# Substitutions in a minibinder against a Caulobacterales DUF6471 protein

The binder covers a largely hydrophobic patch on its target, a DUF6471 domain-containing protein from Caulobacterales. Helices supply much of this surface, with a strand and nearby loops completing it.

Target sequence: MTIPVTPVAAAPRVIQKVPVKAILKAELKRRDMTYADLVACLAAQGVTETEANLRNKISRGAFTAAFFIQCLTAIGCDVVQIRPSAPASQE

Starting 67-residue minibinder: PNHGLPLEWRMIVRIFMRSGTVREVSVKEGAERPSPADRLFMRIFLDELQRNVTVNITARTIEVPVQ

The predicted pose of the binder on its target:
Amino acid sequence: MTIPVTPVAAAPRVIQKVPVKAILKAELKRRDMTYADLVACLAAQGVTETEANLRNKISRGAFTAAFFIQCLTAIGCDVVQIRPSAPASQE
Amino acid sequence: PNHGLPLEWRMIVRIFMRSGTVREVSVKEGAERPSPADRLFMRIFLDELQRNVTVNITARTIEVPVQ
Repeated sequence: MTIPVTPVAAAPRVIQKVPVKAILKAELKRRDMTYADLVACLAAQGVTETEANLRNKISRGAFTAAFFIQCLTAIGCDVVQIRPSAPASQE
Repeated sequence: PNHGLPLEWRMIVRIFMRSGTVREVSVKEGAERPSPADRLFMRIFLDELQRNVTVNITARTIEVPVQ
């Protein structure tokens, strides 16, 4: 008897395994900010970054937790949410 | 003072679970590549975000001797 490899049905909208970079991009888009805007915000928080390096880090998708949080803090994101603005029905 | 001892900045991240439990992860600030601790944070954070609409986190930075 072989073990069937049946994937568990993905949640609607396929947000499972959402990469951290997608969350950052979504928060930037929600605020109508470019990578250049993020670089300026990081500089205002004392974090030096170039647009080229930022683009490389996001492209790799494996940047550190500290950098991810620094980016969120720099753009004024106090709470991360993935809901596109519709009210939550799940409590 | 730690004259002659190298120091590093670490970020202590707390993830507030909907259950009321707080998960805590310590990660290096300024590291070039993710460590296992970074991947642990990402897994906990993303799993909780997927279960809930929002995830609250706090972070504080401390300076500690290297390693």

The binder's helix lays F41, M42, F45, L46 and L49 across a patch that includes target V20, I23, A65, F68, I69 and I82, while binder D38 hydrogen-bonds to the backbone of target A65. From the binder's strands, M11, V13 and V27 reach target A65, A66 and I69.

Nothing here rests on measurement: structures and outcomes alike are predicted. Each candidate is built on and compared with the best design so far, the incumbent, and all substitutions are in the binder.

## V53G

V53G is predicted to improve binding and is carried forward. The loop valine only grazes target I82, whereas glycine makes a backbone-to-backbone hydrogen bond with it, and binder I57 gains one with target D78. Glycine's conformational freedom probably lets the binder's third strand line up against the target's strand.

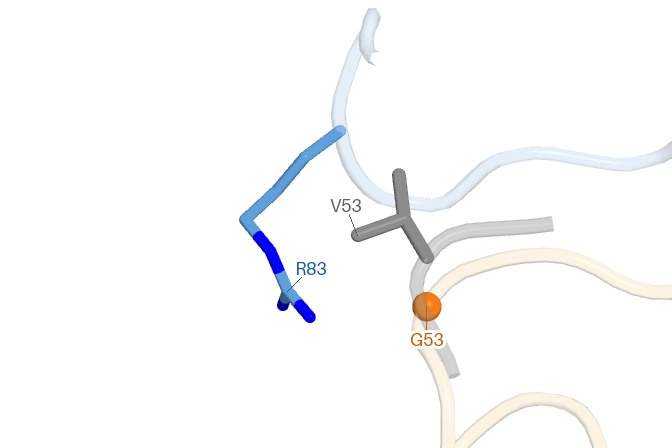
V53G near target R83, with the old binder laid onto the new pose, the old side chain gray, the new residue orange and the target blue. Each close-up shows one of several predicted models, with close polar atoms joined by dashes; the discussion ignores those that don't recur across predictions.

## M11V

With M11V, computed binding goes down, so methionine stays. It reaches from the first strand to target A66, I69 and Q70, while valine only brushes A66 and seems too short to span the gap.

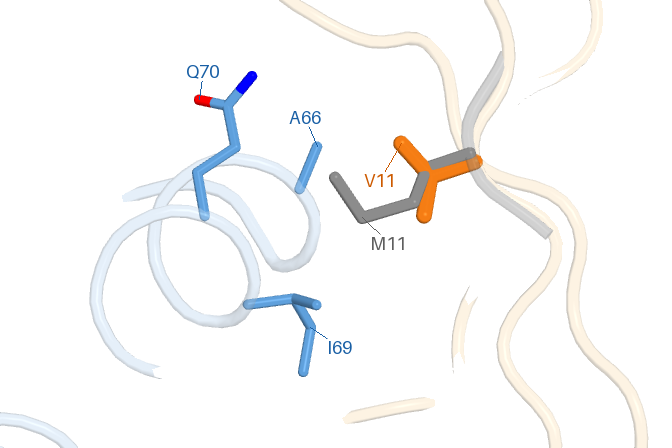
M11V beside target A66, I69 and Q70.

## N56W

N56W scores about level with the incumbent, which stands. Tryptophan keeps asparagine's contact with target V79 and adds D78, but the extra surface brings no evident benefit.

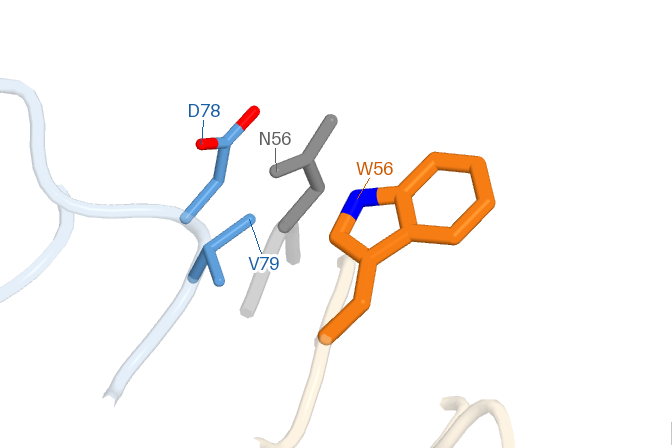
N56W with target D78 and V79.

## E32D and A59L

Together, E32D and A59L weaken the modelled interaction, and neither is kept. The shorter acid at loop position 32 loses a marginal contact with target T64. Leucine 59 rests against target I69 and T73, where alanine merely skims I69, but binder V27 loses target A65. This candidate cannot separate the two effects.

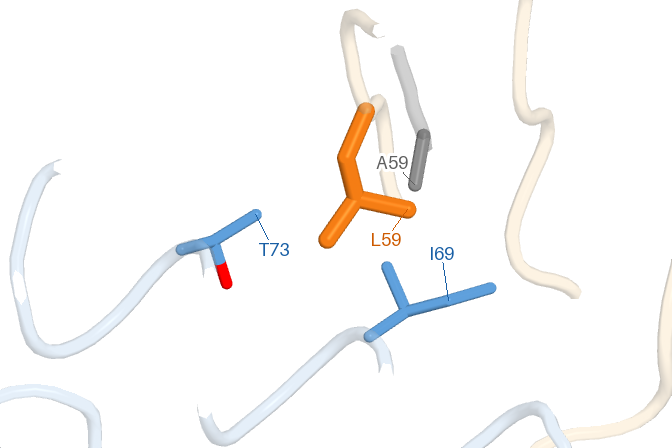
A59L with target I69 and T73.

## E29S

E29S scores below the incumbent and is dropped. Serine hydrogen-bonds to target Q70, whereas glutamate has only fleeting contact with A66 and Q70, so the contacts do not explain the loss.

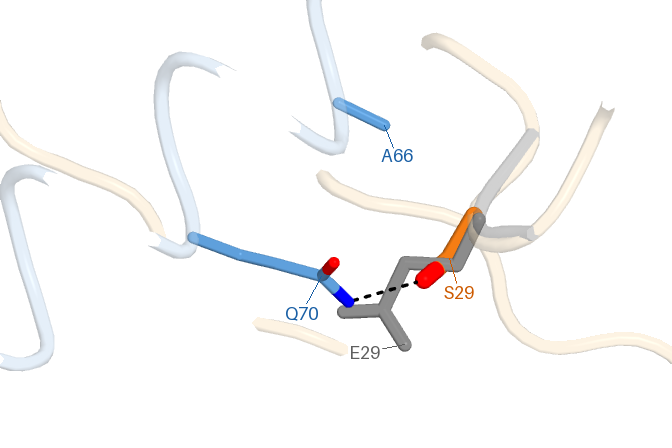
E29S near target A66 and Q70, with the old binder laid onto the new pose.

## R33E

R33E leaves computed binding about the same, and arginine stays. Either residue only grazes target T64, suggesting that this loop position is too peripheral for a charge reversal to matter.

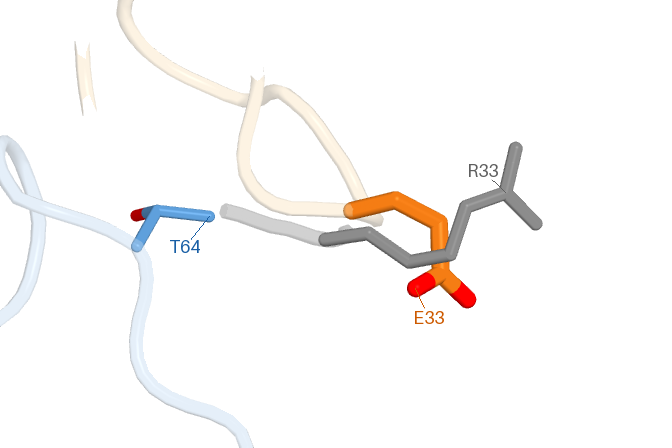
R33E beside target T64.

## I57Q

I57Q makes little predicted difference and is not adopted. The backbone hydrogen bond to target D78 gives way to a packing contact with the same residue, perhaps a roughly even trade.

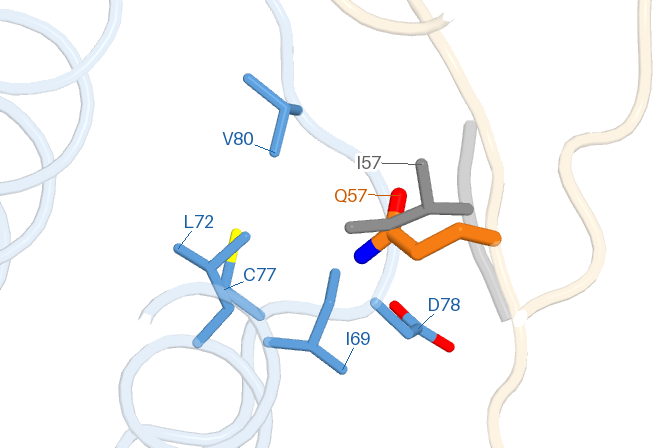
I57Q among target I69, L72, C77, D78 and V80.

## F41L

With F41L the modelled interaction gets stronger, making this the incumbent. Phenylalanine contacts target A65, F68 and I69, and leucine keeps only A65, which binder V27 loses. However, binder D38 and T54 gain hydrogen bonds to the backbones of target A66 and V80, respectively, and binder F45 reaches target I69. The smaller side chain, still hydrophobic and well suited to a helix, may let its neighbours seat better.

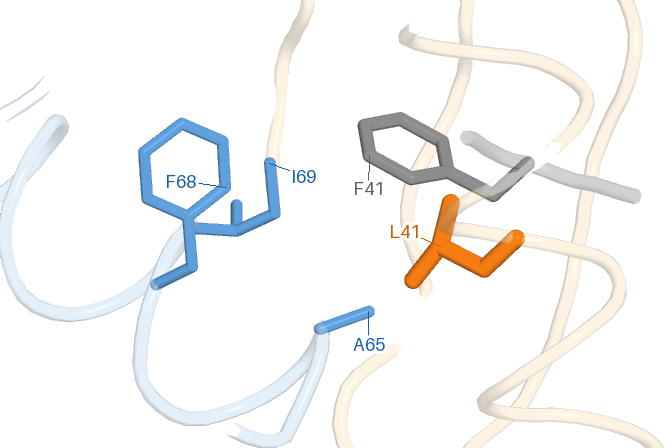
F41L against target A65, F68 and I69.

## W9R and N56R

The candidate carrying W9R and N56R scores above the incumbent and replaces it. Tryptophan 9 has no stable partner on the target, but arginine, a long hydrogen-bond donor, reaches the backbone of target Q45. Arginine 56 lies against target V79, as asparagine does. In the binder's helix, L41 takes over target I69 from F45, and M42 loses target F68. The new hydrogen bond is a plausible cause, but neither substitution is tested alone.

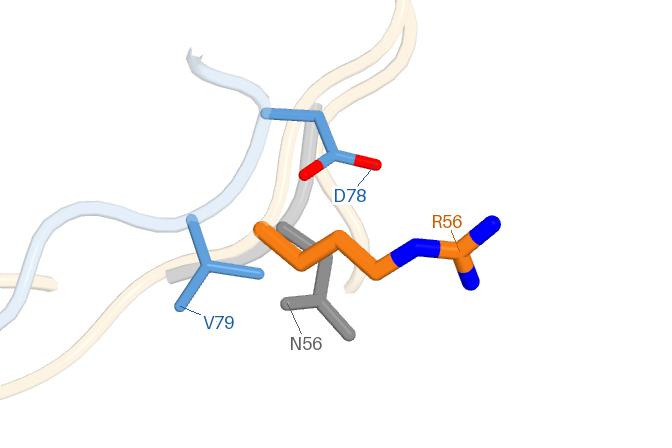
N56R with target D78 and V79.

## E29D and L41P

Combining E29D with L41P sends computed binding sharply down, and both are discarded. In this incumbent, E29 hydrogen-bonds to target Q70; aspartate contacts A66 instead. Proline keeps target A65 but loses I69, and binder D38 loses its bond to target A66. Proline lacks a backbone NH and may distort the helix, though the loss at position 29 could also contribute.

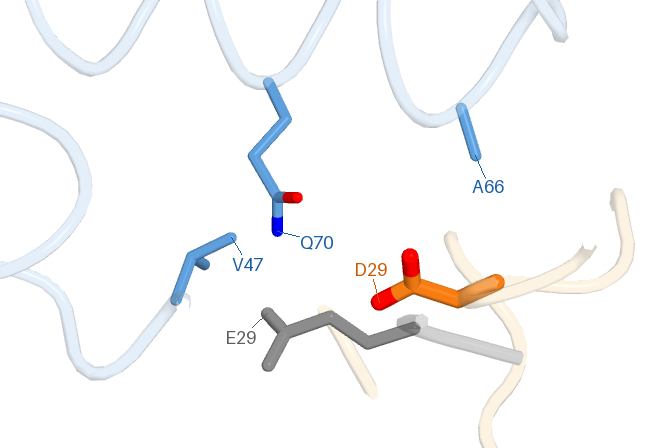
E29D with target V47, A66 and Q70.

## E32D and A37D

E32D with A37D leaves the modelled interaction essentially unchanged, so the incumbent holds. Position 32 still only brushes target T64, and position 37 has no lasting target contact before or after. Target I69 swaps binder L41 for F45.

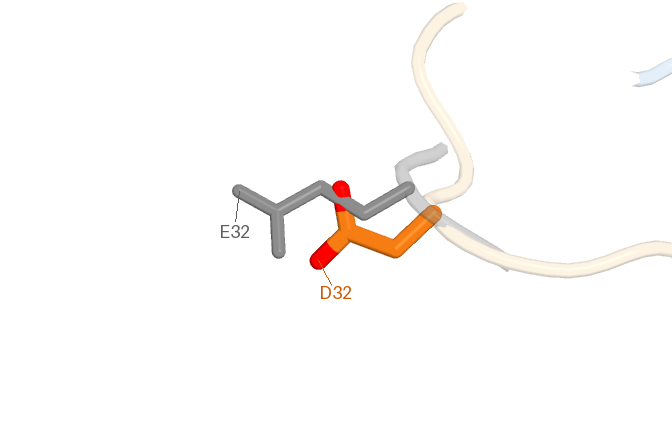
E32D, with no target residue close enough to be drawn.

## L46F

L46F is predicted to impair binding, and leucine stays. The ring adds target I15 and I23 to leucine's contact with V20, and binder M42 and F45 gain contacts too. Yet binder P34 and D38 lose target T64, and L41 loses target I69. The added bulk may shift the helix at the expense of its other end.

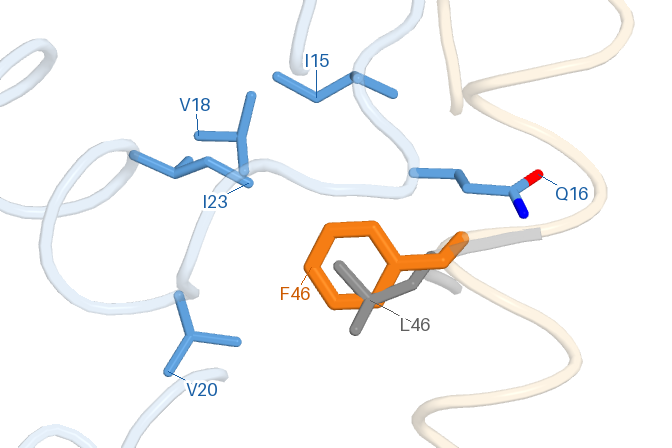
L46F among target I15, Q16, V18, V20 and I23.

## D38F and F45W

The pair D38F and F45W scores far below the incumbent and is rejected. The binder can no longer be placed reliably, so there are no new contacts to read. Phenylalanine cannot reproduce aspartate's hydrogen bonds to the backbone of target A65 and A66, and tryptophan may crowd the site at target F68 and V80. Either or both could be responsible.

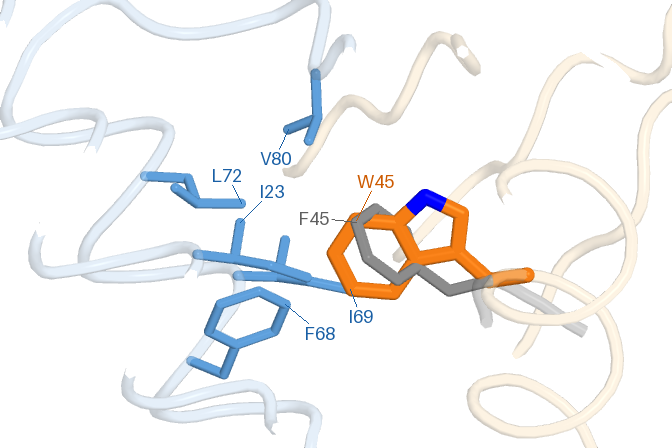
F45W laid onto the earlier design's pose, with target I23, F68, I69, L72 and V80.

## Q50L

Computed binding holds about steady with Q50L, which is not kept. Glutamine contacts target Q16 and has a backbone hydrogen bond to R83; leucine exchanges these for a hydrophobic contact with target V18, apparently of similar worth.

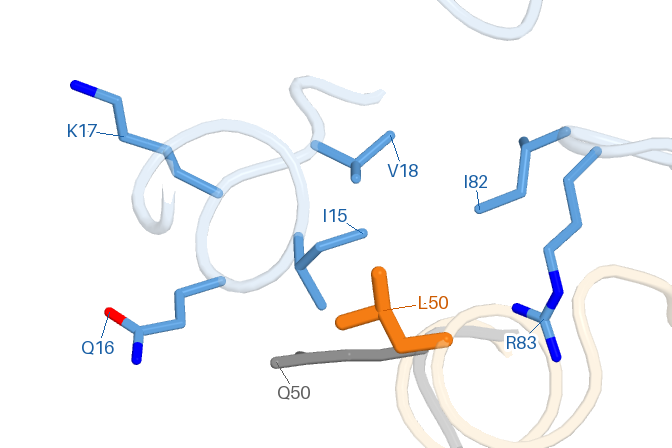
Q50L near target I15 to V18, I82 and R83.

## A59L

A59L alone scores about the same as the incumbent, so alanine remains. Leucine firms up a faint contact with target T73, but binder M11 loses target I69, which may cancel the gain.

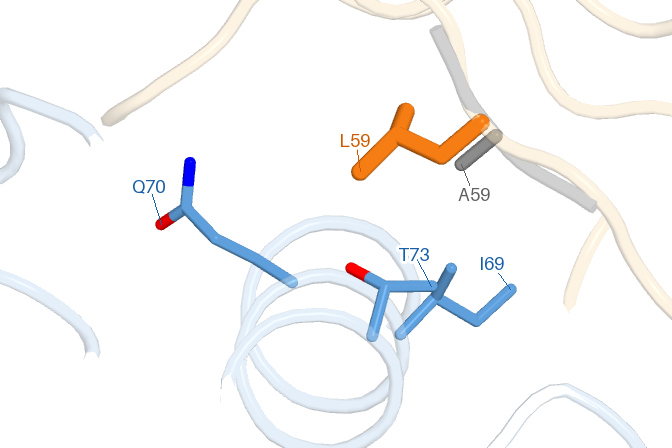
A59L beside target I69, Q70 and T73.

## V27F and R33H

With V27F and R33H the modelled interaction gets much weaker, and neither is retained. Position 27 still contacts target A66 and position 33 still skims T64, but binder P34 and L41 lose target T64 and I69, respectively. Since position 33 tolerates glutamate in an earlier incumbent, crowding by the ring at 27 is the likelier cause, though unproven.

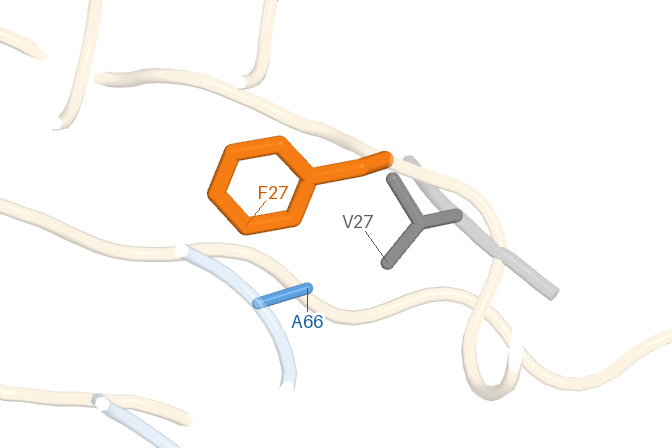
V27F against target A66.

## E32D

E32D alone has no clear predicted effect, and the incumbent stays. The faint contact with target T64 disappears, while binder R18 picks up target A88. E32D and A59L are thus each about neutral here, so their earlier joint loss may reflect the combination or the different incumbent.

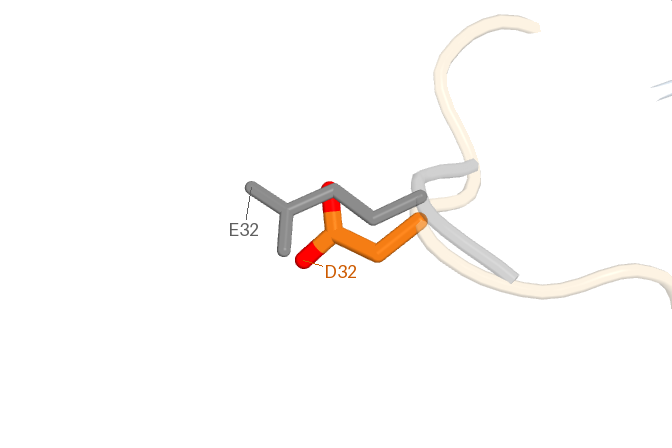
E32D with the old binder laid onto the new pose and no target residue near enough to draw.

## The design with W9R, F41L, V53G and N56R

The best design carries these four substitutions, scores far above the start and has a confidently predicted interface.

Final sequence: PNHGLPLERRMIVRIFMRSGTVREVSVKEGAERPSPADRLLMRIFLDELQRNGTVRITARTIEVPVQ

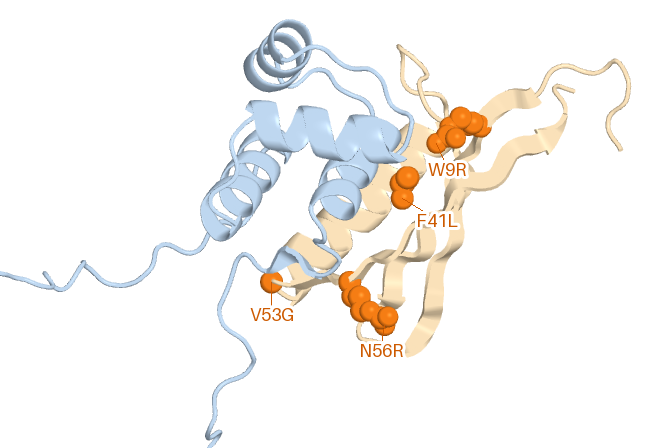
The final complex, with the target pale blue, the binder pale orange and side chains that differ from the start as orange spheres.

## What this target wants from a binder

The predictions favor a hydrophobic helix face, with binder L41, M42, F45, L46 and L49 covering target V20, I23, A65, F68, I69, V80 and I82. Fit seems to count for more than bulk, since leucine scores above phenylalanine at both 41 and 46. Alongside, binder V13 and V27 meet target I69 and A66, and position 11 does better with methionine's reach than with valine.

They also favor hydrogen bonds to the target's backbone: from binder D38 to target A65 and A66, and from the segment spanning 53 to 57 along target D78 to R83, helped by glycine at 53. Arginines at binder 9 and 56 are favored as a pair, and glutamate at 29, beside target Q70, is worth keeping. The substitutions tried singly at binder 32, 33, 50, 57 and 59 offer no predicted gain.

The predictions argue most strongly against proline in the binder's helix, replacing D38 with a hydrophobic residue, and extra aromatic bulk at 27 or 45, although each of these warnings comes from a paired substitution.